# Nanobody mutations against a PaaI family thioesterase

The target is a bacterial PaaI family thioesterase: MLEKAVPIIEKTGVKIIGLKDRYAKIVMPFETNINHIGIMYGGSLFILAEFSGGVIYYVSFDSSKFFPIVKEVSIRYRRPAMTDVTLEVALEEEEVQEIQEAADREGKKDWVMDLELKDANGEVCSVVHGTWQLRKFPDKE

The starting binder is a nanobody (VHH): QLQLVESGGGLVQAGGSMRLSCAASRNVNFDIMGWHRQAPGKQRELVAKILLDYALYADSVKGRFTISRDNTKNTVYLQMNSLKVEDTAVYYCAARSSAEGRLYWGQGTQVTVSS

Computed backbone of the complex, before any changes:
């Protein structure tokens, strides 16, 4: 699984449960991410958000031309999470095309995502605003 | 340093099958591995890629081609079934190394599909 590529992410037990072109659904398990007061650890929720950028990159962008970096991720914790937490992320085909064309032309292009982290009841427990950057590999001689 | 060596190409009749292999000089479990192809006069295009267990395919090969890996042999495979004349190309193995931030290519192997 993609979560196995980063050992600390793997230790959270985070899992990709849905994956297709320009779409991912990811779950952070509650059981292994409980903090000292009995709610989901805020660091685990941040990991869920940040990890989603790598996952959506993999299913959206040409990995033979581009690689991703994370520039900034902001998370606001709106209410406690006491269940598994899910995140769905998607990019539109036109959006992907525009990002890749700009990165191909200019060497790099930011993409922004606004994400909602939901508990098992579908309630939004955290909101995320993040900026990732698609970068072109130097030189294909 | 990563070296990629493709093998398994050749001549095959339309409707036939062929398996390509890509041997890596080191462990590539955490790299994005891929097969690309280039027909004469055309741009190189992605055929399939894999990261760990997650495989993605170009629409033109979905259902006919399968990418897989054997981590004990540092080898990635492309099983090509129901081959068409349009699949004729030089097939290249590629690796995107996360640790090095680099993209590596093999030398390519010719696949020729005859009618």
């Amino acid at each position: 699984m993609l979560e196995k590529a980063v050992p600390i992410i793997e230790k959270t037990g985070v899992k990709i449960i849905g994956l297709k072109d320009r779409y991912a659904k990811i779950v952070m398990p509650f059981e292994t991410n409980i903090n000292h007061i009995g709610i989901m650890y805020g660091g685990s929720l941040f990991i869920l958000a940040e990890f989603s950028g790598g996952v959506i990159y993999y299913v959206s962008f040409d990995s033979s031309k581009f690689f991703p970096i994370v520039k900034e991720v902001s998370i606001r914790y709106r209410r406690p999470a006491m269940t598994d937490v899910t995140l769905e992320v998607a990019l539109e085909e036109e959006e992907v095309q525009e990002i890749q064309e700009a990165a191909d032309r200019e060497g790099k292009k930011d993409w922004v995502m606004d994400l909602e982290l939901k508990d098992a009841n579908g309630e939004v427990c955290s909101v995320v605003h993040g900026t990732w950057q698609l970068r072109k590999f130097p030189d294909k001689e | 340093q990563l070296q990629l060596v493709e093998s398994g190409g050749g001549l095959v009749q339309a409707g036939g099958s062929m398996r390509l292999s890509c041997a890596a000089s080191r462990n590539v479990n955490f790299d994005i591995m891929g097969w690309h192809r280039q027909a004469p006069g055309k741009q190189r295009e992605l055929v399939a890629k894999i990261l760990l267990d997650y495989a993605l395919y170009a629409d033109s090969v979905k259902g006919r081609f399968t990418i897989s890996r054997d981590n004990t042999k540092n080898t990635v495979y492309l099983q090509m079934n129901s081959l068409k004349v349009e699949d004729t190309a030089v097939y290249y193995c590629a690796a995107r190394s996360s640790a090095e931030g680099r993209l590596y290519w093999g030398q390519g192997t010719q696949v020729t599909v005859s009618s």

The site of interest on the target includes helix residues L2, K4, A5 and Y57 to V59, strand residues L19, F67 and P68, and loop residues such as M1, D21, F61, S63, S64 and F137. Numbering runs sequentially along each chain rather than following an antibody scheme.

All structures and binding effects here are computed, and none is measured in a laboratory. Each design is made from and compared with the baseline, the best design so far. The first baseline is the starting nanobody, which cannot be placed reliably on the target.

## Design 1

Q: Would the I50D, L56V variant be a stronger or a weaker candidate for binding the target?

A: Weaker, the prediction suggests. In CDR2, one hydrophobic side chain becomes an acid and another shrinks. Neither version has a dependable pose, so contacts cannot explain the decline. Both mutations are dropped.

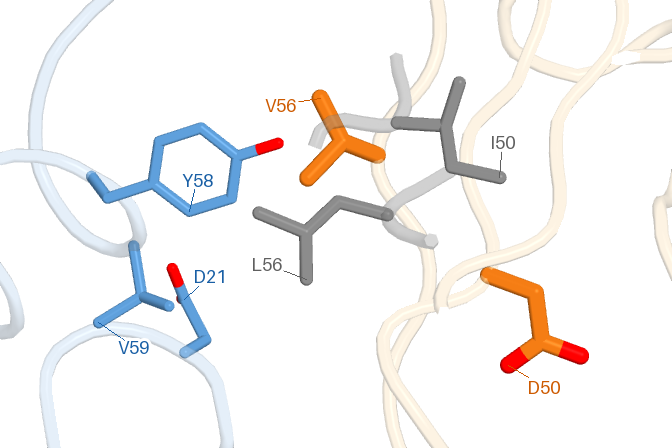
I50D and L56V near target D21, Y58 and V59, with old side chains gray, new ones orange and target residues blue. These views use one predicted model apiece and draw its polar contacts as dashes; only those that persist from model to model count as bonds in the text.

## Design 2

Q: Any binding benefit from I50A with Y54L?

A: None. The pair is a predicted liability. It trims one CDR2 side chain to a methyl group and removes the aromatic ring of another. The pose stays uncertain, and neither mutation can be blamed alone.

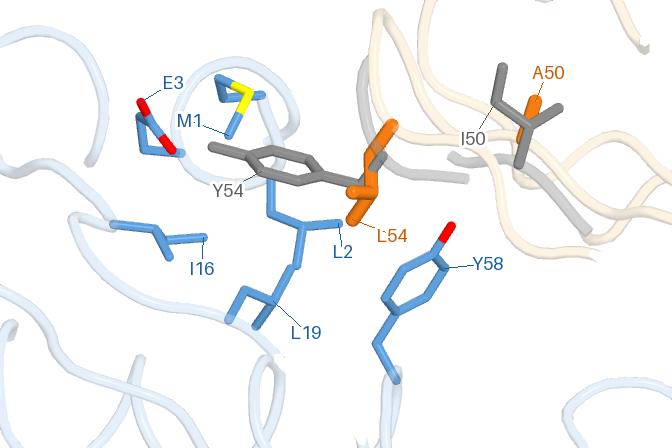
I50A and Y54L with target residues including L2, I16, L19 and Y58.

## Design 3

Q: Good or bad for binding: K49R?

A: Bad, as modelled. Arginine keeps the positive charge at this CDR2 position but spreads it over a larger, flat group. Charge alone is probably not enough here, though there are no trustworthy contacts to compare.

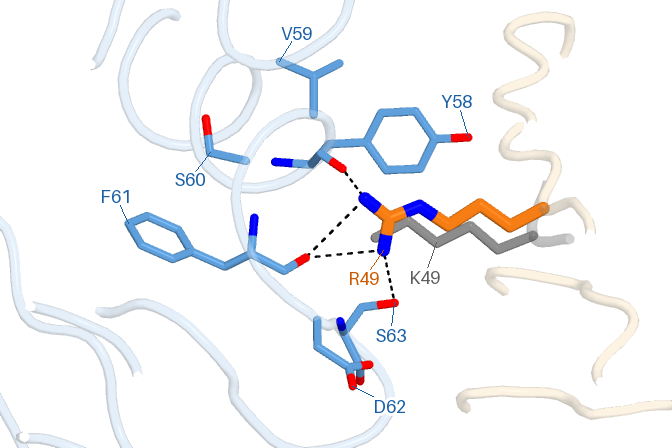
K49R beside the target stretch from Y58 to S63.

## Design 4

Q: Would L51I make a stronger or a weaker candidate?

A: A weaker one, by prediction. This CDR2 side chain keeps its size and hydrophobicity while its branch moves closer to the backbone. Shape may matter, but no reliable pose shows how.

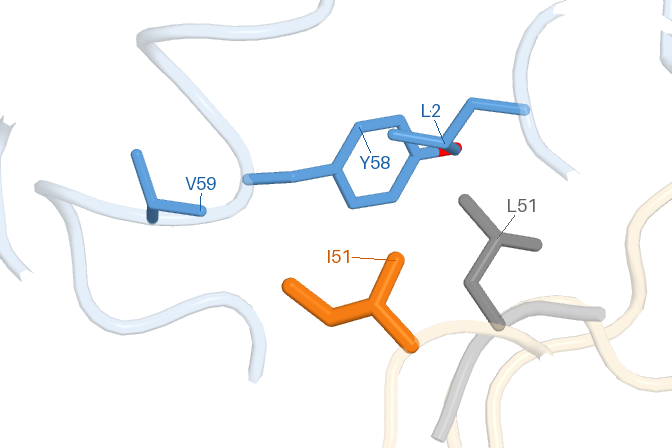
L51I with target L2, Y58 and V59.

## Design 5

Q: Does binding benefit from L51V plus Y54K?

A: No, it is expected to suffer. CDR2 loses hydrophobic surface and gains a positive charge. The binder's placement remains unresolved, and the two effects cannot be separated.

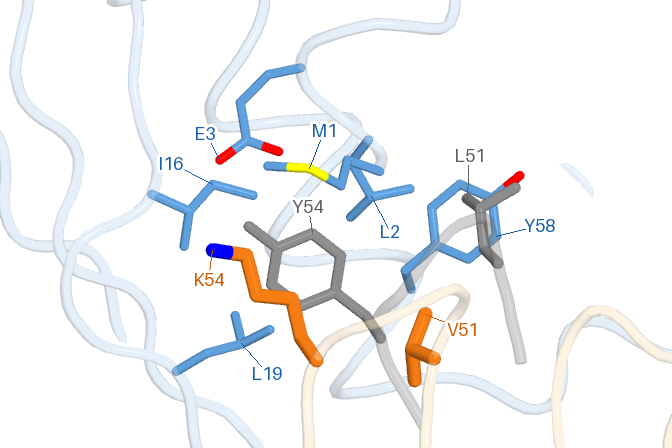
L51V and Y54K with target residues including L2, E3, L19 and Y58.

## Design 6

Q: Is L56D good or bad for binding?

A: Bad, according to the calculation. A CDR2 leucine gives way to a short acid, which is costly to bury away from water. That is a possible reason, although no settled pose supports it.

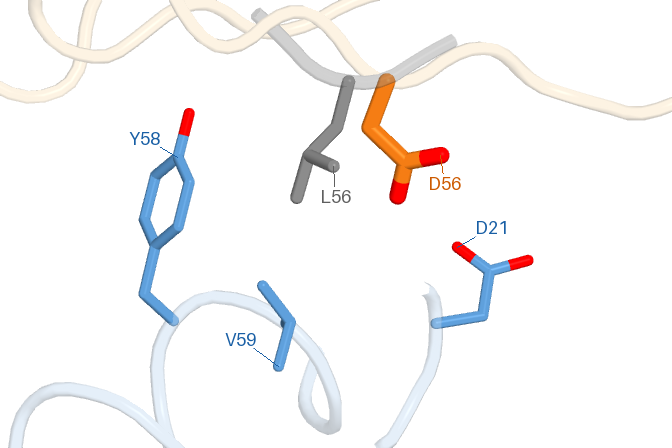
L56D near target D21, Y58 and V59.

## Design 7

Q: Would the I32F, L103W variant bind more strongly or more weakly?

A: More weakly, in the prediction. Larger aromatic side chains enter CDR1 and CDR3 together. With no dependable structure of the complex, the cause stays open, and the starting nanobody remains the baseline.

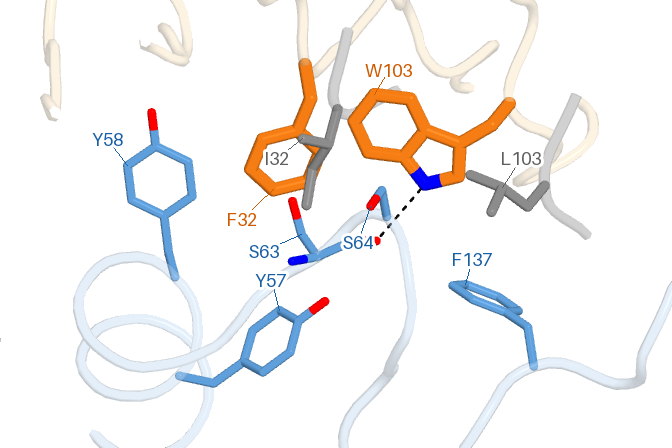
I32F and L103W with target Y57, Y58, S63, S64 and F137.

## Design 8

Q: Any binding benefit from R96K?

A: None. It is a computed liability. This CDR3 residue stays long and positively charged but loses its guanidinium group. The pose is still uncertain, so contacts offer no explanation.

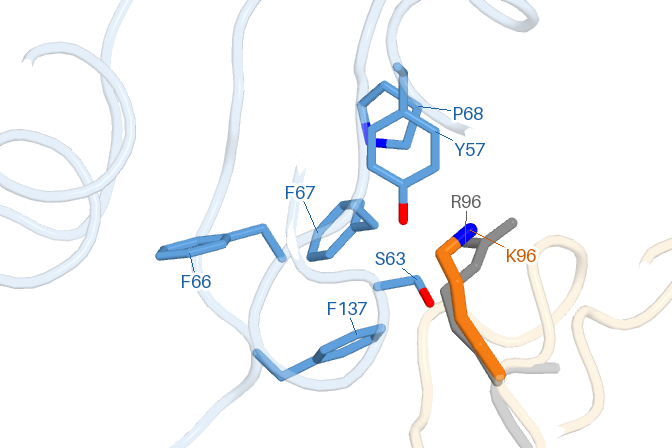
R96K with target residues including Y57, S63 and F137.

## Design 9

Q: Good or bad for binding: Y54M?

A: Neither, as predicted. Unlike the baseline, this variant can be placed on the target. Binder M54 lies against target I16, L19 and Y58, with a backbone hydrogen bond to Y58. Flexible, nonpolar methionine suits such neighbours, yet the design fares about the same and is not carried forward.

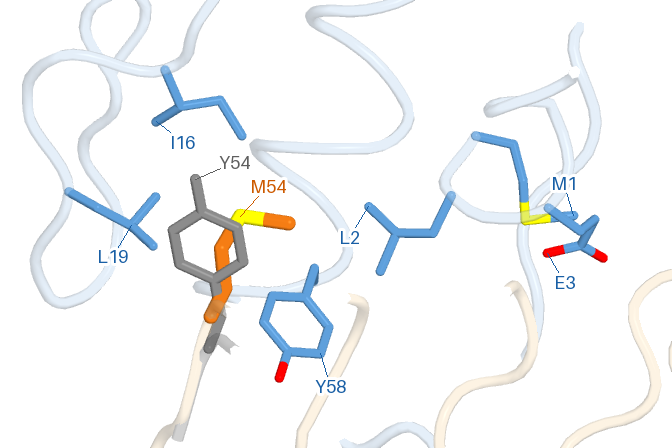
Y54M with target residues including I16, L19 and Y58.

## Design 10

Q: Would the R96V variant be a stronger or a weaker candidate?

A: Far stronger, the prediction suggests. The baseline has no reliable contacts, whereas binder V96 now rests against target S63 and F137. A compact, nonpolar side chain plausibly suits the phenylalanine ring better than a long, charged arginine or lysine. R96V enters the baseline.

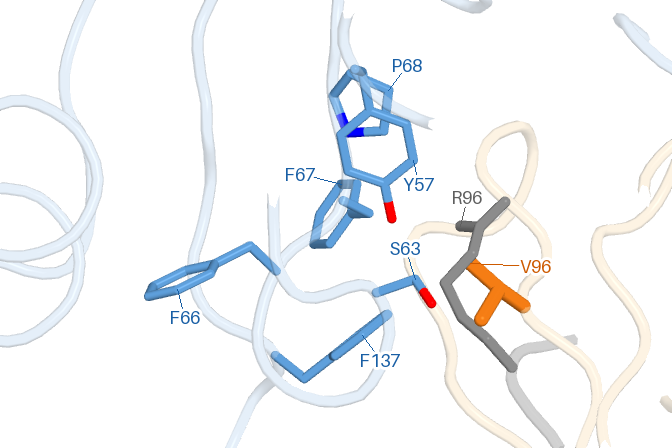
R96V with target residues including S63, P68 and F137.

## Design 11

Q: Is there a binding benefit from S97L with L103E?

A: None. The pair is a large predicted liability. In the baseline's CDR3, S97 makes no consistent target contact, while L103 touches target S64 and F137. With both mutated, the binder loses its defined pose. An acid beside that ring may be unfavorable, but S97L could also contribute.

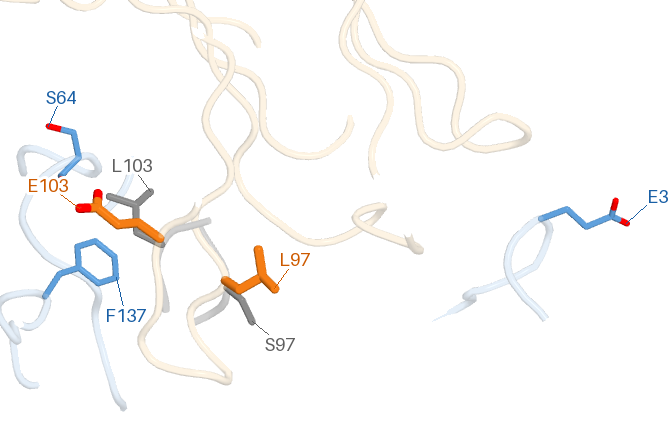
S97L and L103E with target E3, S64 and F137.

## Design 12

Q: Good or bad for binding: L103V?

A: Good, as modelled. Valine keeps leucine's contacts with target S64 and F137, and the pose shifts. Binder I32 now meets target S63, binder L56 meets target V59, and binder K49 gains a hydrogen bond to the backbone of target F61.

In exchange, binder F30 and I32 leave target E10 and Y57 respectively, and binder Y54 loses its hydrogen bond to the backbone of target I16. The shorter side chain may let the whole nanobody seat better. The baseline now carries R96V and L103V.

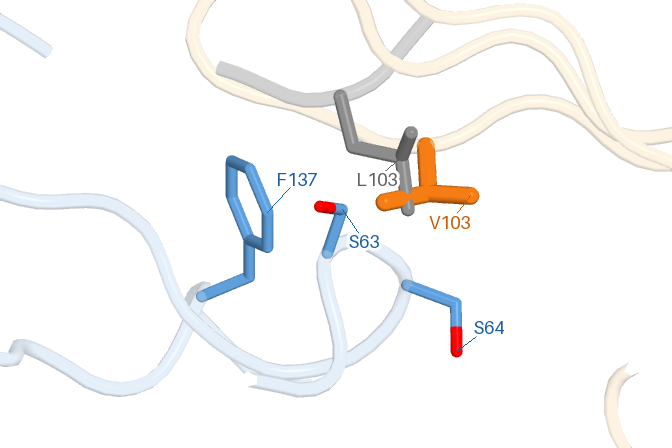
L103V beside target S63, S64 and F137.

## Design 13

Q: Would K49L strengthen or weaken binding?

A: It is predicted to weaken it greatly. Binder K49 lies against target Y58 and forms hydrogen bonds to target S63 and the backbones of Y58 and F61. Leucine's side chain cannot donate such bonds, which may be why the variant has no reliable pose. Lysine stays.

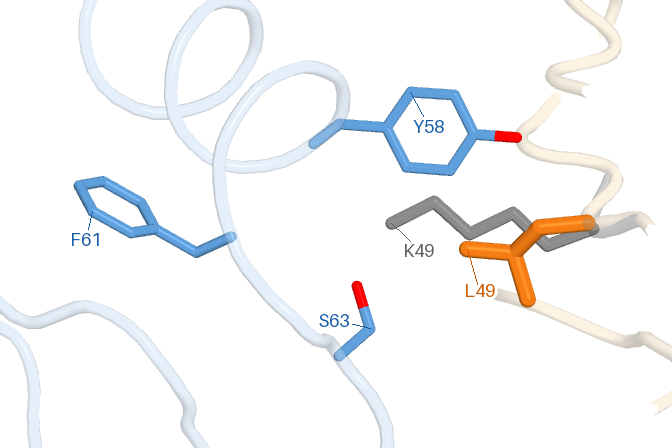
K49L, with the variant laid onto the earlier design's pose, beside target Y58, F61 and S63.

## Design 14

Q: Any binding benefit from V103W?

A: None, and the computed loss is large. Tryptophan still touches target F137 and replaces valine's packing against target S64 with a hydrogen bond to its backbone. Elsewhere, binder K49 loses its bond to target F61, and binder W105 leaves target S64.

Binder D59 also moves away from the like charge of target D21, but any relief is evidently insufficient. The bulky ring probably disturbs the surrounding fit, and valine is retained.

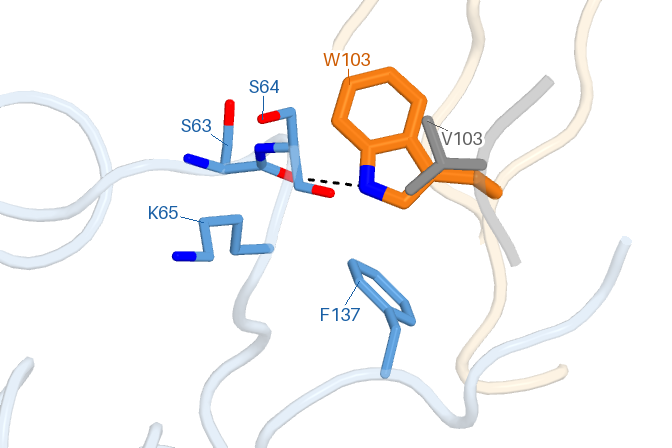
V103W beside target S63, S64, K65 and F137.

## Design 15

Q: Is Y54W good or bad for binding?

A: Bad, by prediction. Like tyrosine, tryptophan contacts target I16 and L19 and has a backbone hydrogen bond to target Y58. The larger ring finds no new partner, and the unchanged contacts do not explain the decline.

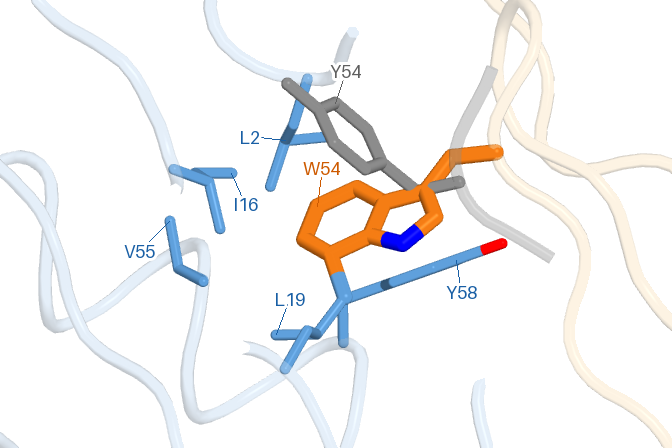
Y54W with target L2, I16, L19, V55 and Y58.

## Design 16

Q: Would the Y54L, S98F variant be a stronger or a weaker candidate?

A: Stronger, the model suggests. Binder L54 gives up tyrosine's contact with target I16, keeps target L19 and the backbone bond to Y58, and adds packing against target M1, L2 and Y58. Next door, binder D53 gains a hydrogen bond to the backbone of target M1.

In CDR3, S98 only grazes target M1, whereas F98 nestles among target Y57, F67, P68 and F137, a ring-rich patch suited to phenylalanine. Both mutations add nonpolar contact, so neither takes the credit alone. Both join the baseline.

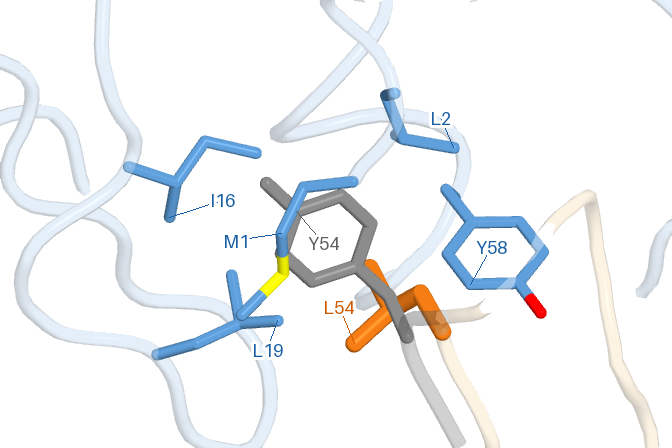
Y54L with target M1, L2, I16, L19 and Y58.

## Design 17

Q: Any binding benefit from I50V with L56I?

A: No predicted benefit, and no harm. Binder position 50 just brushes target Y58 either way. Binder I56 keeps leucine's contact with target Y58 but loses V59. Binder F30 picks up target A5, while binder D53 loses its bond to target M1. These changes may cancel out, and the baseline stands.

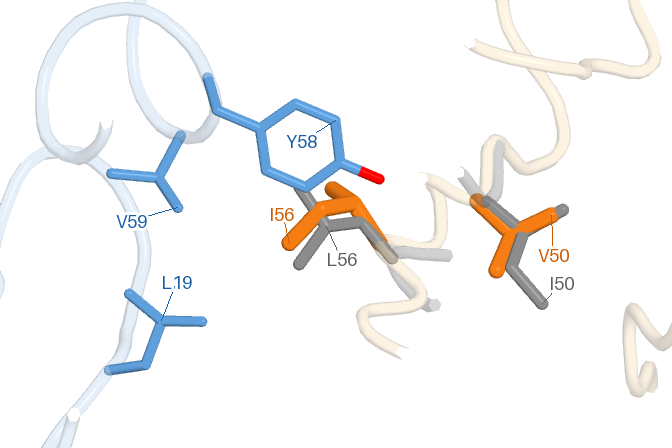
I50V and L56I with target L19, Y58 and V59.

## Design 18

Q: Good or bad for binding: K49M?

A: Very bad, as computed. In this baseline, binder K49 rests against target Y58 and hydrogen-bonds to its backbone and to target S63. Methionine only skims target Y57, Y58 and S63, in a different pose. Its reach is similar to lysine's, which points to the missing charged amine as the likely cause.

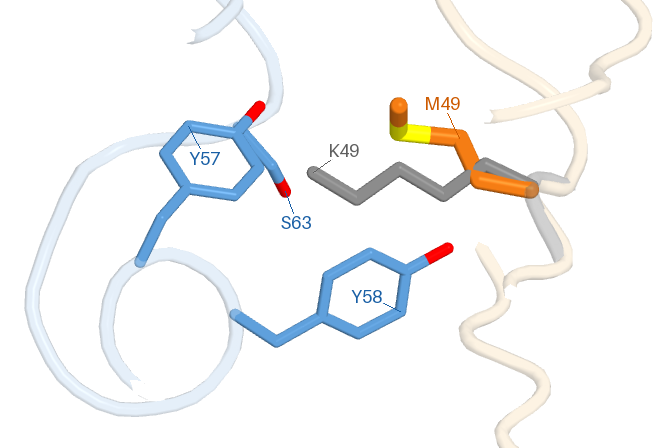
K49M, with the old binder laid onto the new pose, beside target Y57, Y58 and S63.

## The resulting nanobody

The best overall is design 16, which carries Y54L, R96V, S98F and L103V: QLQLVESGGGLVQAGGSMRLSCAASRNVNFDIMGWHRQAPGKQRELVAKILLDLALYADSVKGRFTISRDNTKNTVYLQMNSLKVEDTAVYYCAAVSFAEGRVYWGQGTQVTVSS

It is predicted to be a far better candidate than the start, and its interface is modelled with confidence.

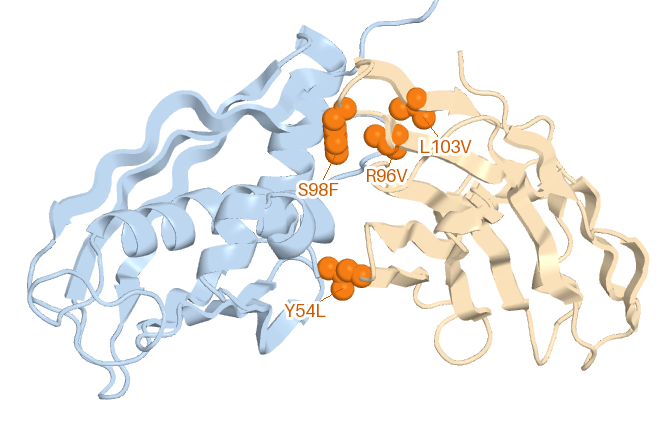
The whole final complex, with the target pale blue, the binder pale orange and the side chains that differ from the start as orange spheres.

## What this target wants from a binder

The predictions favor a CDR2 gathered around target Y58, with lysine at binder position 49 as its polar anchor. Arginine, leucine and methionine all fare worse there. Binder I32 in CDR1 and L51, L54 and L56 in CDR2 supply nonpolar packing against the same tyrosine, and positions 51 and 54 add backbone hydrogen bonds. Binder L52 and D53 extend the interface to the target's N-terminal end.

Around target F137, the predictions favor compact hydrophobic side chains, with valine at binder positions 96 and 103. Phenylalanine at 98 covers the neighbouring aromatic patch, though its benefit is seen only together with Y54L. Binder framework residue W105 adds contact with target S64.

On the binder, the predictions argue against a long positive side chain at 96, tryptophan at 54 or 103, aspartate at 56 and isoleucine at 51. Hydrophobicity alone is not enough: the favored design matches side-chain size and shape to each patch and keeps its hydrogen-bonding lysine.